Engineer: Which surface does this minibinder cover on its target, a DUF6985 domain-containing protein from Bacillales?

Target sequence: MHFRNDMSHFLHRVEMALFTYYQENYLEYRELVGEDEADKVTPEIQTIAELNSFVTPTELIVRRVRENGIRRLGLLFDCCWDDNGVGVRIENESIVEIGYQDIVL

Starting binder: MTFEEAREIVKARLKELLPNMSPEVSEFDIIELAAIEIALLGDIEINDEDDVTFTAEQLKLIFDIVEDVFYYRYLKKLNQ

In silico complex, binder last:
Amino acid sequence: MHFRNDMSHFLHRVEMALFTYYQENYLEYRELVGEDEADKVTPEIQTIAELNSFVTPTELIVRRVRENGIRRLGLLFDCCWDDNGVGVRIENESIVEIGYQDIVL
Amino acid sequence: MTFEEAREIVKARLKELLPNMSPEVSEFDIIELAAIEIALLGDIEINDEDDVTFTAEQLKLIFDIVEDVFYYRYLKKLNQ
Repeated sequence: MHFRNDMSHFLHRVEMALFTYYQENYLEYRELVGEDEADKVTPEIQTIAELNSFVTPTELIVRRVRENGIRRLGLLFDCCWDDNGVGVRIENESIVEIGYQDIVL
Repeated sequence: MTFEEAREIVKARLKELLPNMSPEVSEFDIIELAAIEIALLGDIEINDEDDVTFTAEQLKLIFDIVEDVFYYRYLKKLNQ
């Protein structure tokens, strides 16, 4: 019995948020990449596990900004649908934004 | 030094720090601490002036450490 994976909620929350982001946006990305690429890089998916083959983590950015008490982490990913990748901004343990990589810079 | 050596050094350091920390230390706090310790092994200090960027390999290392340390803390809390 391996409790380690069952106790890591942070990574699961990031995966769920990315899945929700994909489900909300992939139709727009299909239009941007065009018919020839859409089924390859922006398929309709049903599960978080399917998403993991289209995104790859590339960087973690840590800022210990304490000016207003906000602590910040940025996670950056390569993704198949956008050469600019996708970023996840976390502030004080909450995922506050997902979008283009510049939201974490 | 290898990632495996760094992993064990940082894991041990965090386990030494945990008894002196608030019982309400979160997974986010442990991620931040692991990142600080990894940076220090490279002679980089994380402070409130600059962002510090970690590679994909360091990110994987950080989260591997966090899972071990968070599980260790969870087990220790159950025994109290």

Analyst: It covers an exposed strand edge around target L60 and V62, a hydrophobic patch including F10, L11 and L73, and the arginines R63, R64, R66 and R71. All structures and binding changes here come from a computational model's assessment of predicted interfaces, not from measurement.

Engineer: What happens with E32D and D50M in the binder?

Analyst: Predicted binding is reduced. In helix 2, the shorter aspartate keeps a salt bridge to target R71 but trades R66 for R64. Loop position 50 only grazes the target either way. The starting sequence remains the working design.

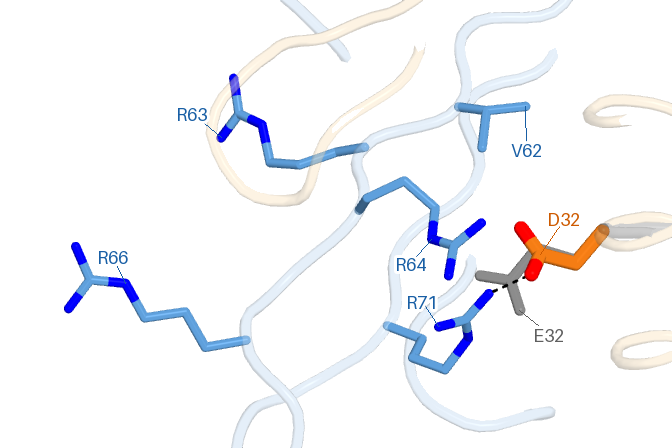
E32D near target R64, R66 and R71, with the old side chain gray, the new orange and target residues blue. Throughout, dashed lines are the polar contacts of just the one model drawn; some don't hold up in repeat predictions, and the text doesn't count them.

Engineer: What about V52I with E67A?

Analyst: The predicted effect is positive, and both carry forward. Strand residue 52 keeps its backbone hydrogen bond to target V62, while helix 3 residue 67 stops packing against target S8. Binder L59 gains contact with target F3, but the contacts offer no clear explanation.

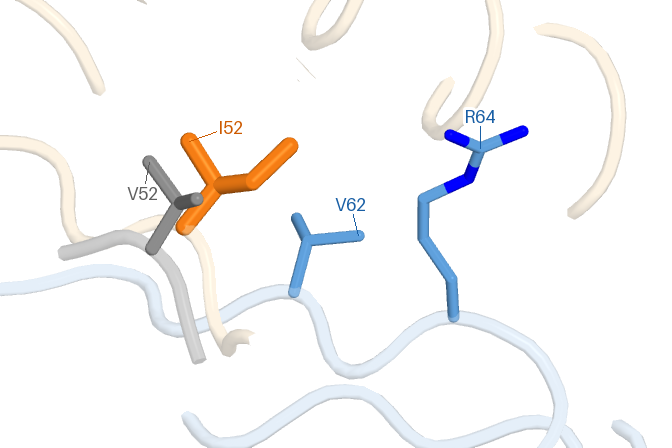
V52I beside target V62 and R64.

Engineer: And S26T, F28Q and I62V?

Analyst: This variant is predicted to boost binding and becomes the working design. Loop residue T26 keeps the hydrogen bond to target E93 and adds packing. In helix 2, Q28 gives up some of phenylalanine's packing but hydrogen-bonds to the backbone of target R71 and E93, suggesting that a polar group suits this spot. Helix 3 residue 62 still touches target L60.

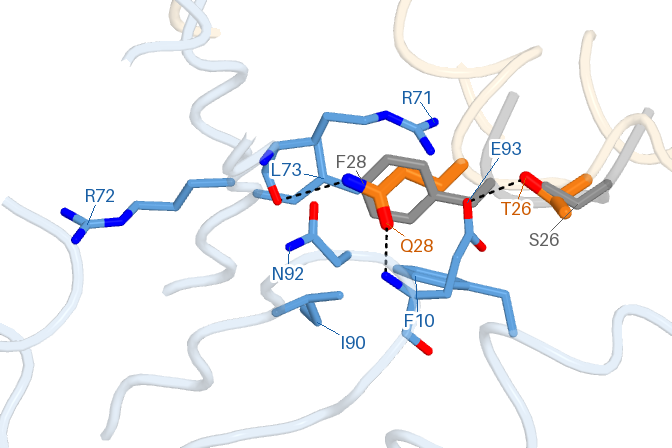
F28Q and S26T near target R71, L73 and E93.

Engineer: How do Q28E and E49K fare?

Analyst: They are expected to enhance affinity, so both join the working design. E28 exchanges its hydrogen bonds for a salt bridge to target R13 and packing on F10, despite the like-charged E93 nearby. Loop residue 49 moves from target R64 to L105, packing there and hydrogen-bonding to its backbone. Either substitution could be responsible.

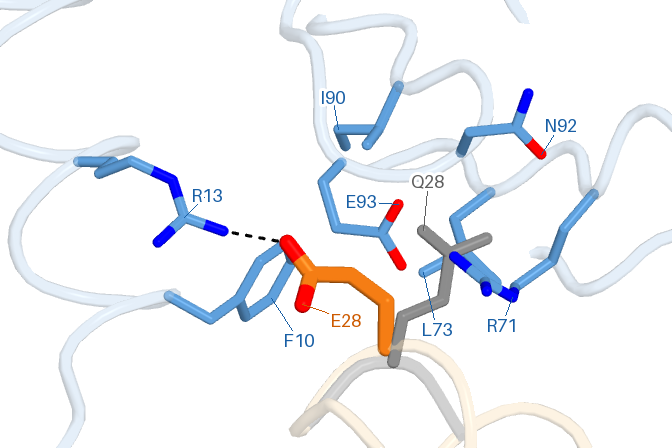
Q28E among target F10, R13, R71 and E93.

Engineer: What do A35V, K49I and F54Y do?

Analyst: The predicted effect is strongly negative, with no reliable pose. In the working design, helix 2 residue A35 sits against target V62 and strand residue F54 against L60, so extra bulk may not fit. Isoleucine also lacks lysine's hydrogen-bonding amine.

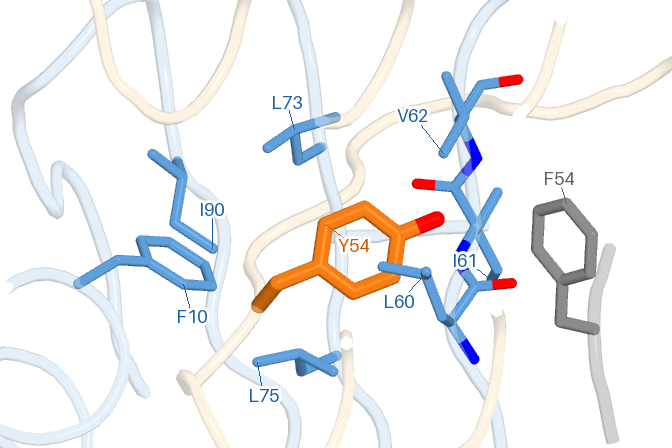
F54Y, overlaid on the earlier pose, near target L60 and V62.

Engineer: Suppose we take E27V, E32D and F63M?

Analyst: Predicted binding is sharply reduced. In helix 2, valine cannot make E27's hydrogen bonds to target S8 and the H9 and F10 backbone, and D32 loses the R71 salt bridge. In helix 3, F63 nestles among target F3, F10, L11, L60 and L75, whereas methionine touches just M7.

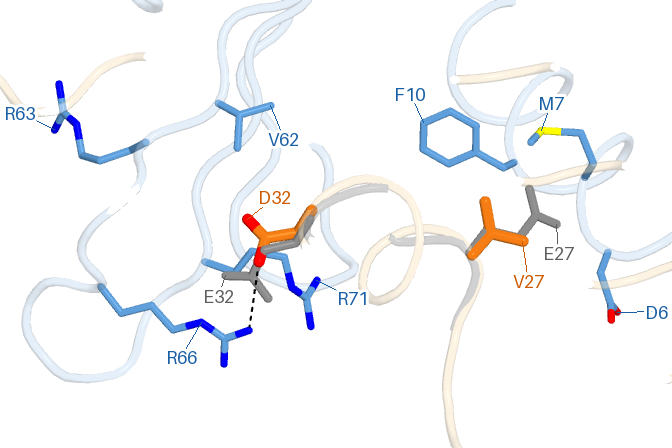
E27V and E32D with target M7, F10, R66 and R71.

Engineer: How about E32M, K49D and A67E?

Analyst: These are predicted to diminish binding greatly. Uncharged M32 packs against target V62 and L73, giving up the salt bridges to R66 and R71. D49 loses target L105, and E67 only brushes the surface. The new hydrophobic contact apparently does not cover these losses.

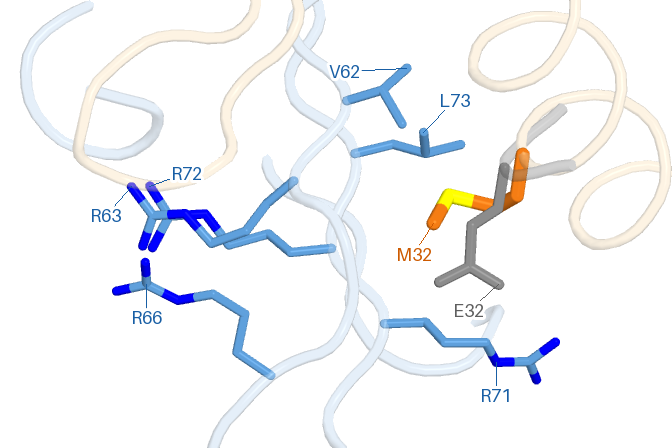
E32M near target V62, R66, R71 and L73.

Engineer: What follows from E32Y, A35M and V62R?

Analyst: They are expected to reduce affinity severely, and no dependable complex emerges. Tyrosine removes the charge facing the target's arginines, methionine may crowd target V62, and the binder's new arginine brings a charge near hydrophobic target L60.

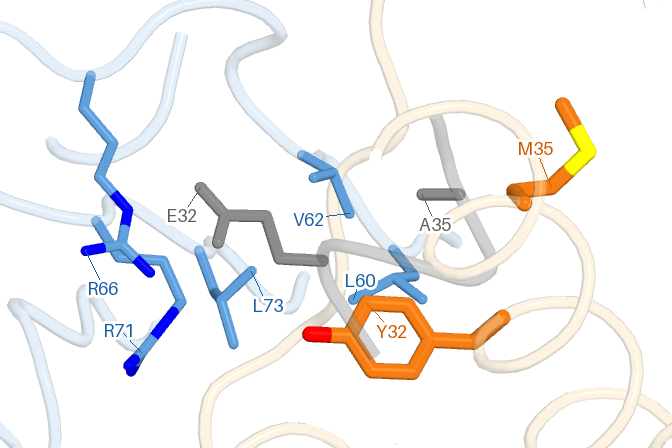
E32Y and A35M, overlaid on the earlier pose, near target V62, R66 and R71.

Engineer: And T26P with E32D?

Analyst: The predicted effect is heavily negative, and the pose is uncertain. Proline lacks the hydroxyl and backbone NH that threonine can offer target E93. Earlier variants with D32 still dock, which casts suspicion on the proline without isolating it.

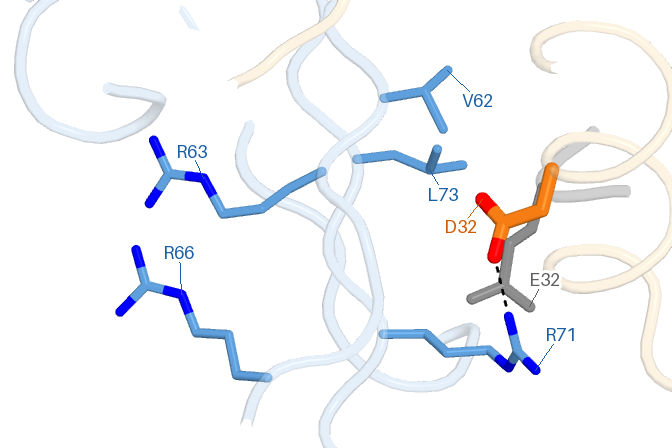
E32D near target R66 and R71.

Engineer: Where do E28K and F54I lead?

Analyst: Predicted binding is greatly reduced. Reversing the charge at 28 removes the salt bridge to target R13, and binder D29 and E32 both lose target R66. I54 keeps its backbone bond and packing with target L60, so the lysine is the more visible suspect.

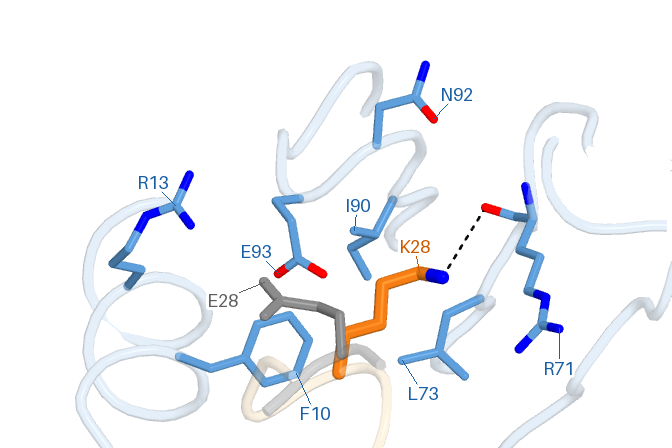
E28K among target R13, L73, I90 and E93.

Engineer: What about L59A and F63Y?

Analyst: Predicted binding is essentially unchanged, and the working design stays. Both residues lie in helix 3. A59 loses target P57 and E59 but keeps L60, while Y63 still packs on target F10, L11 and L60. An aromatic ring there may preserve the contacts that matter most.

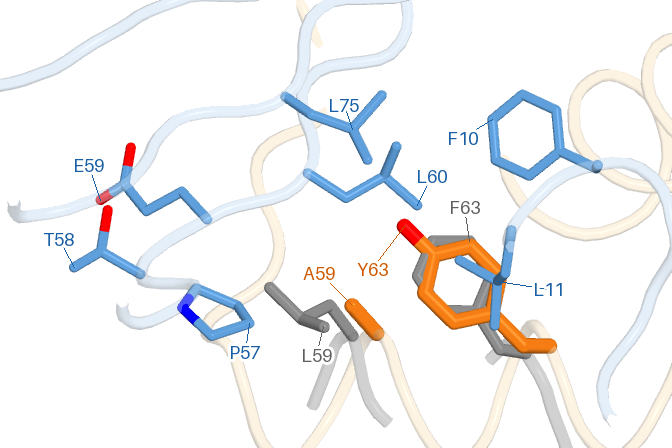
F63Y and L59A near target F10, L11, P57 and L60.

Engineer: And L59A with A35I?

Analyst: This pair is predicted to diminish binding drastically, leaving no credible pose. Since L59A is tolerated alongside F63Y, the likelier cause is isoleucine crowding the place where A35 meets target V62.

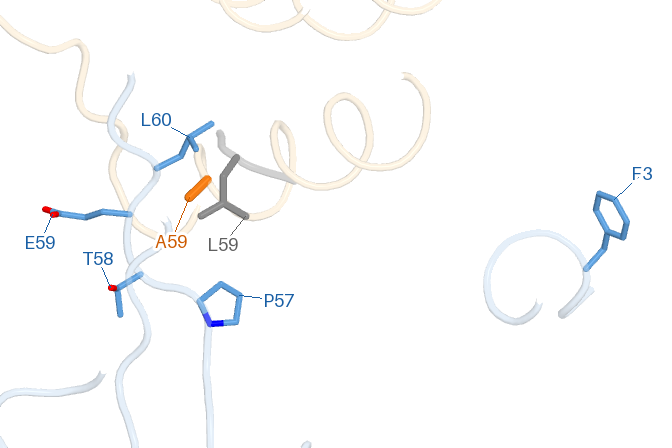
L59A near target P57, E59 and L60.

Engineer: What do I52L, T53L and F54W give?

Analyst: A strongly negative predicted effect, without a trustworthy pose. This binder strand normally pairs with target L60 through V62. Losing the strand-favoring, beta-branched isoleucine and threonine while adding a bulky tryptophan may disturb that pairing.

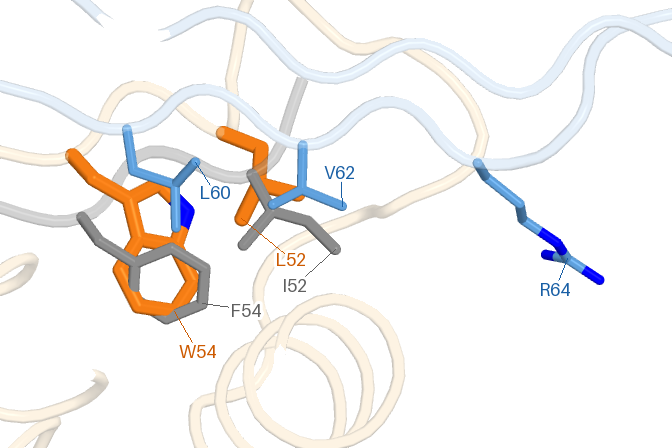
I52L and F54W beside target L60, V62 and R64.

Engineer: How do E28H, D50G and Q58E compare?

Analyst: They are expected to reduce affinity. H28 hydrogen-bonds to the backbone of target E93 but loses the R13 salt bridge. G50 keeps its backbone bond to target R64, without aspartate's packing and salt bridge. Helix 3 position 58 makes no lasting contact either way, so weaker charge pairing is a plausible cause.

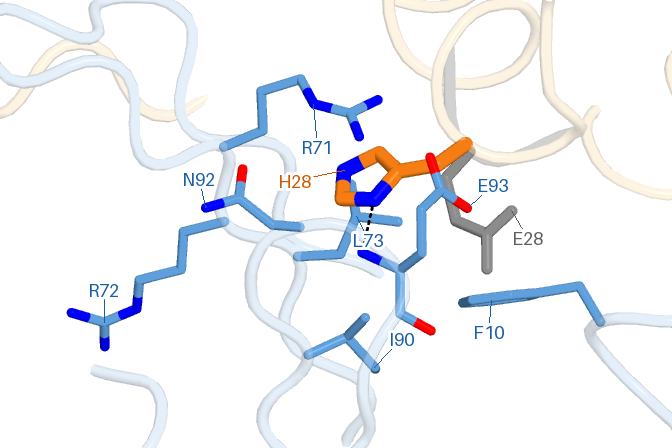
E28H near target R71, L73 and E93.

Engineer: What about E28P, D51P and D64P?

Analyst: Predicted binding is reduced substantially, and the binder shifts position. Salt bridges disappear between binder 28 and target R13, strand residue 51 and target R63, and helix 3 residue 64 and target R4. Prolines may also distort these helices and the strand.

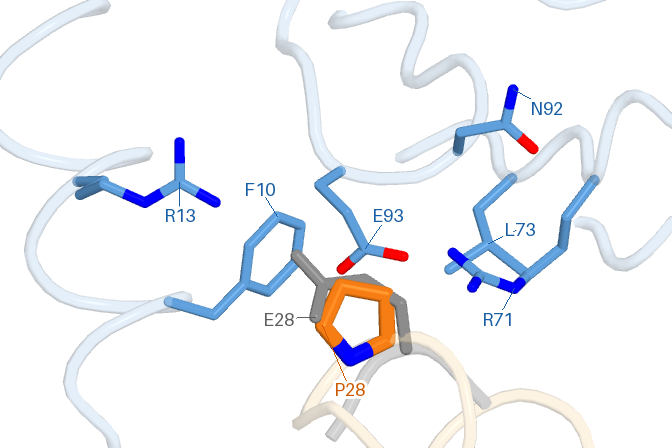
E28P near target R13, R71 and E93.

Engineer: And E27F, K49E and A56T?

Analyst: The predicted effect is severely negative, with no convincing placement. Phenylalanine cannot supply E27's hydrogen bonds around target S8. E49 reverses the charge beside target L105, and threonine adds bulk where helix 3 residue A56 bonds to the backbone of target T58. Their separate effects are unknown.

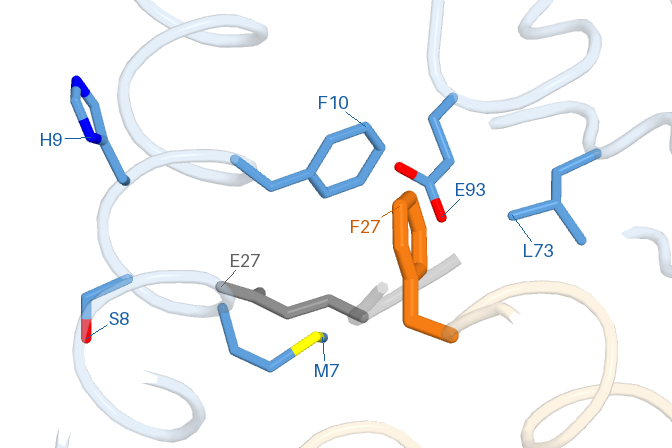
E27F near target S8, H9 and F10.

Engineer: What comes of E28V and F54L?

Analyst: They are predicted to diminish binding considerably. V28 keeps glutamate's packing partners but loses the salt bridge to target R13, while L54 still holds target L60. Binder I31 and A35 also lose their packing on target L73 and V62, suggesting that helix 2 sits less snugly.

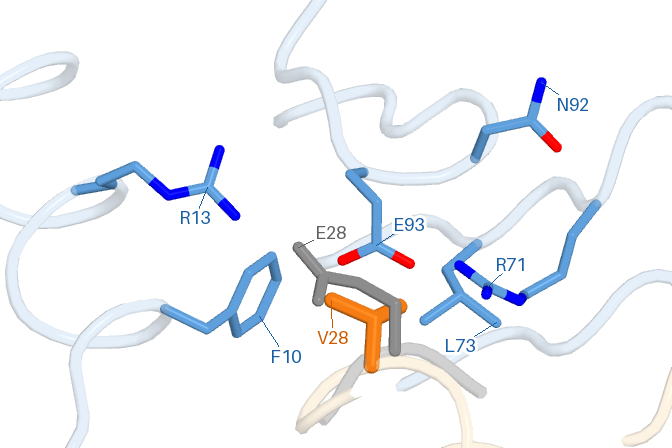
E28V among target F10, R13, R71 and L73.

Engineer: How about E32Q and K60S?

Analyst: These are expected to reduce affinity greatly. Q32 hydrogen-bonds to the backbone of target R72 but forfeits the salt bridges to R66 and R71. Helix 3 position 60 has no stable target contact before or after. Glutamine is close to glutamate in size, so the missing charge probably matters, though serine could weaken the helix.

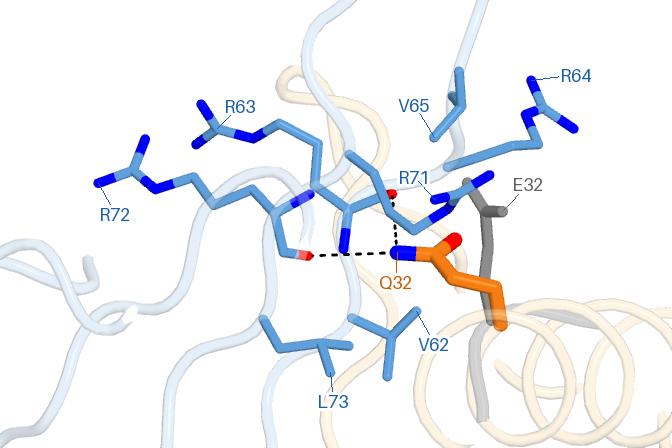
E32Q near target R71, R72 and L73.

Engineer: Which design comes out best overall?

Analyst: The working design, carrying S26T, F28E, E49K, V52I, I62V and E67A relative to the start. Its predicted binding is greatly improved, and its interface is modelled with confidence.

Final binder: MTFEEAREIVKARLKELLPNMSPEVTEEDIIELAAIEIALLGDIEINDKDDITFTAEQLKLVFDIVADVFYYRYLKKLNQ

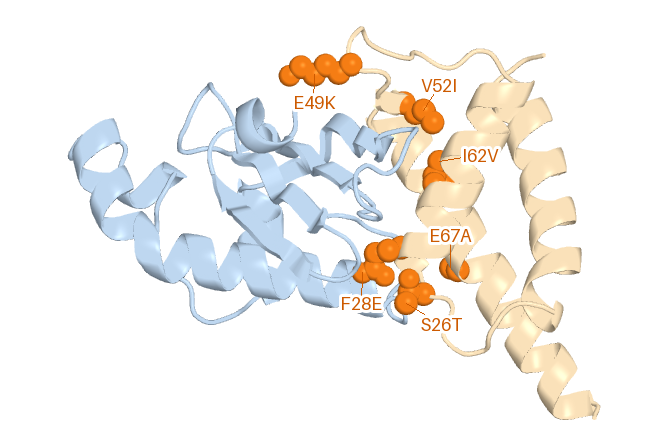
The final complex, with the target pale blue, the binder pale orange and side chains that differ from the start as orange spheres.

Engineer: So what does this target want from a binder?

Analyst: The predictions favor acidic side chains facing its arginines: binder E28 for target R13, D29 and E32 for R66 and R71, and D50 and D51 for R64 and R63. They also favor hydrogen-bonding groups at binder 26 and 27, and lysine at 49 beside target L105.

Binder I52 and F54 pair with the target's strand edge, an aromatic at binder 63 covers target F10, L11 and L60, and a small alanine at 35 fits against target V62. Position 59 appears more forgiving.

The predictions argue against shortening or neutralizing E32, removing the acid at 28, enlarging A35, replacing F54, or introducing interface prolines. Because the substitutions come in groups, each single-position preference remains an inference.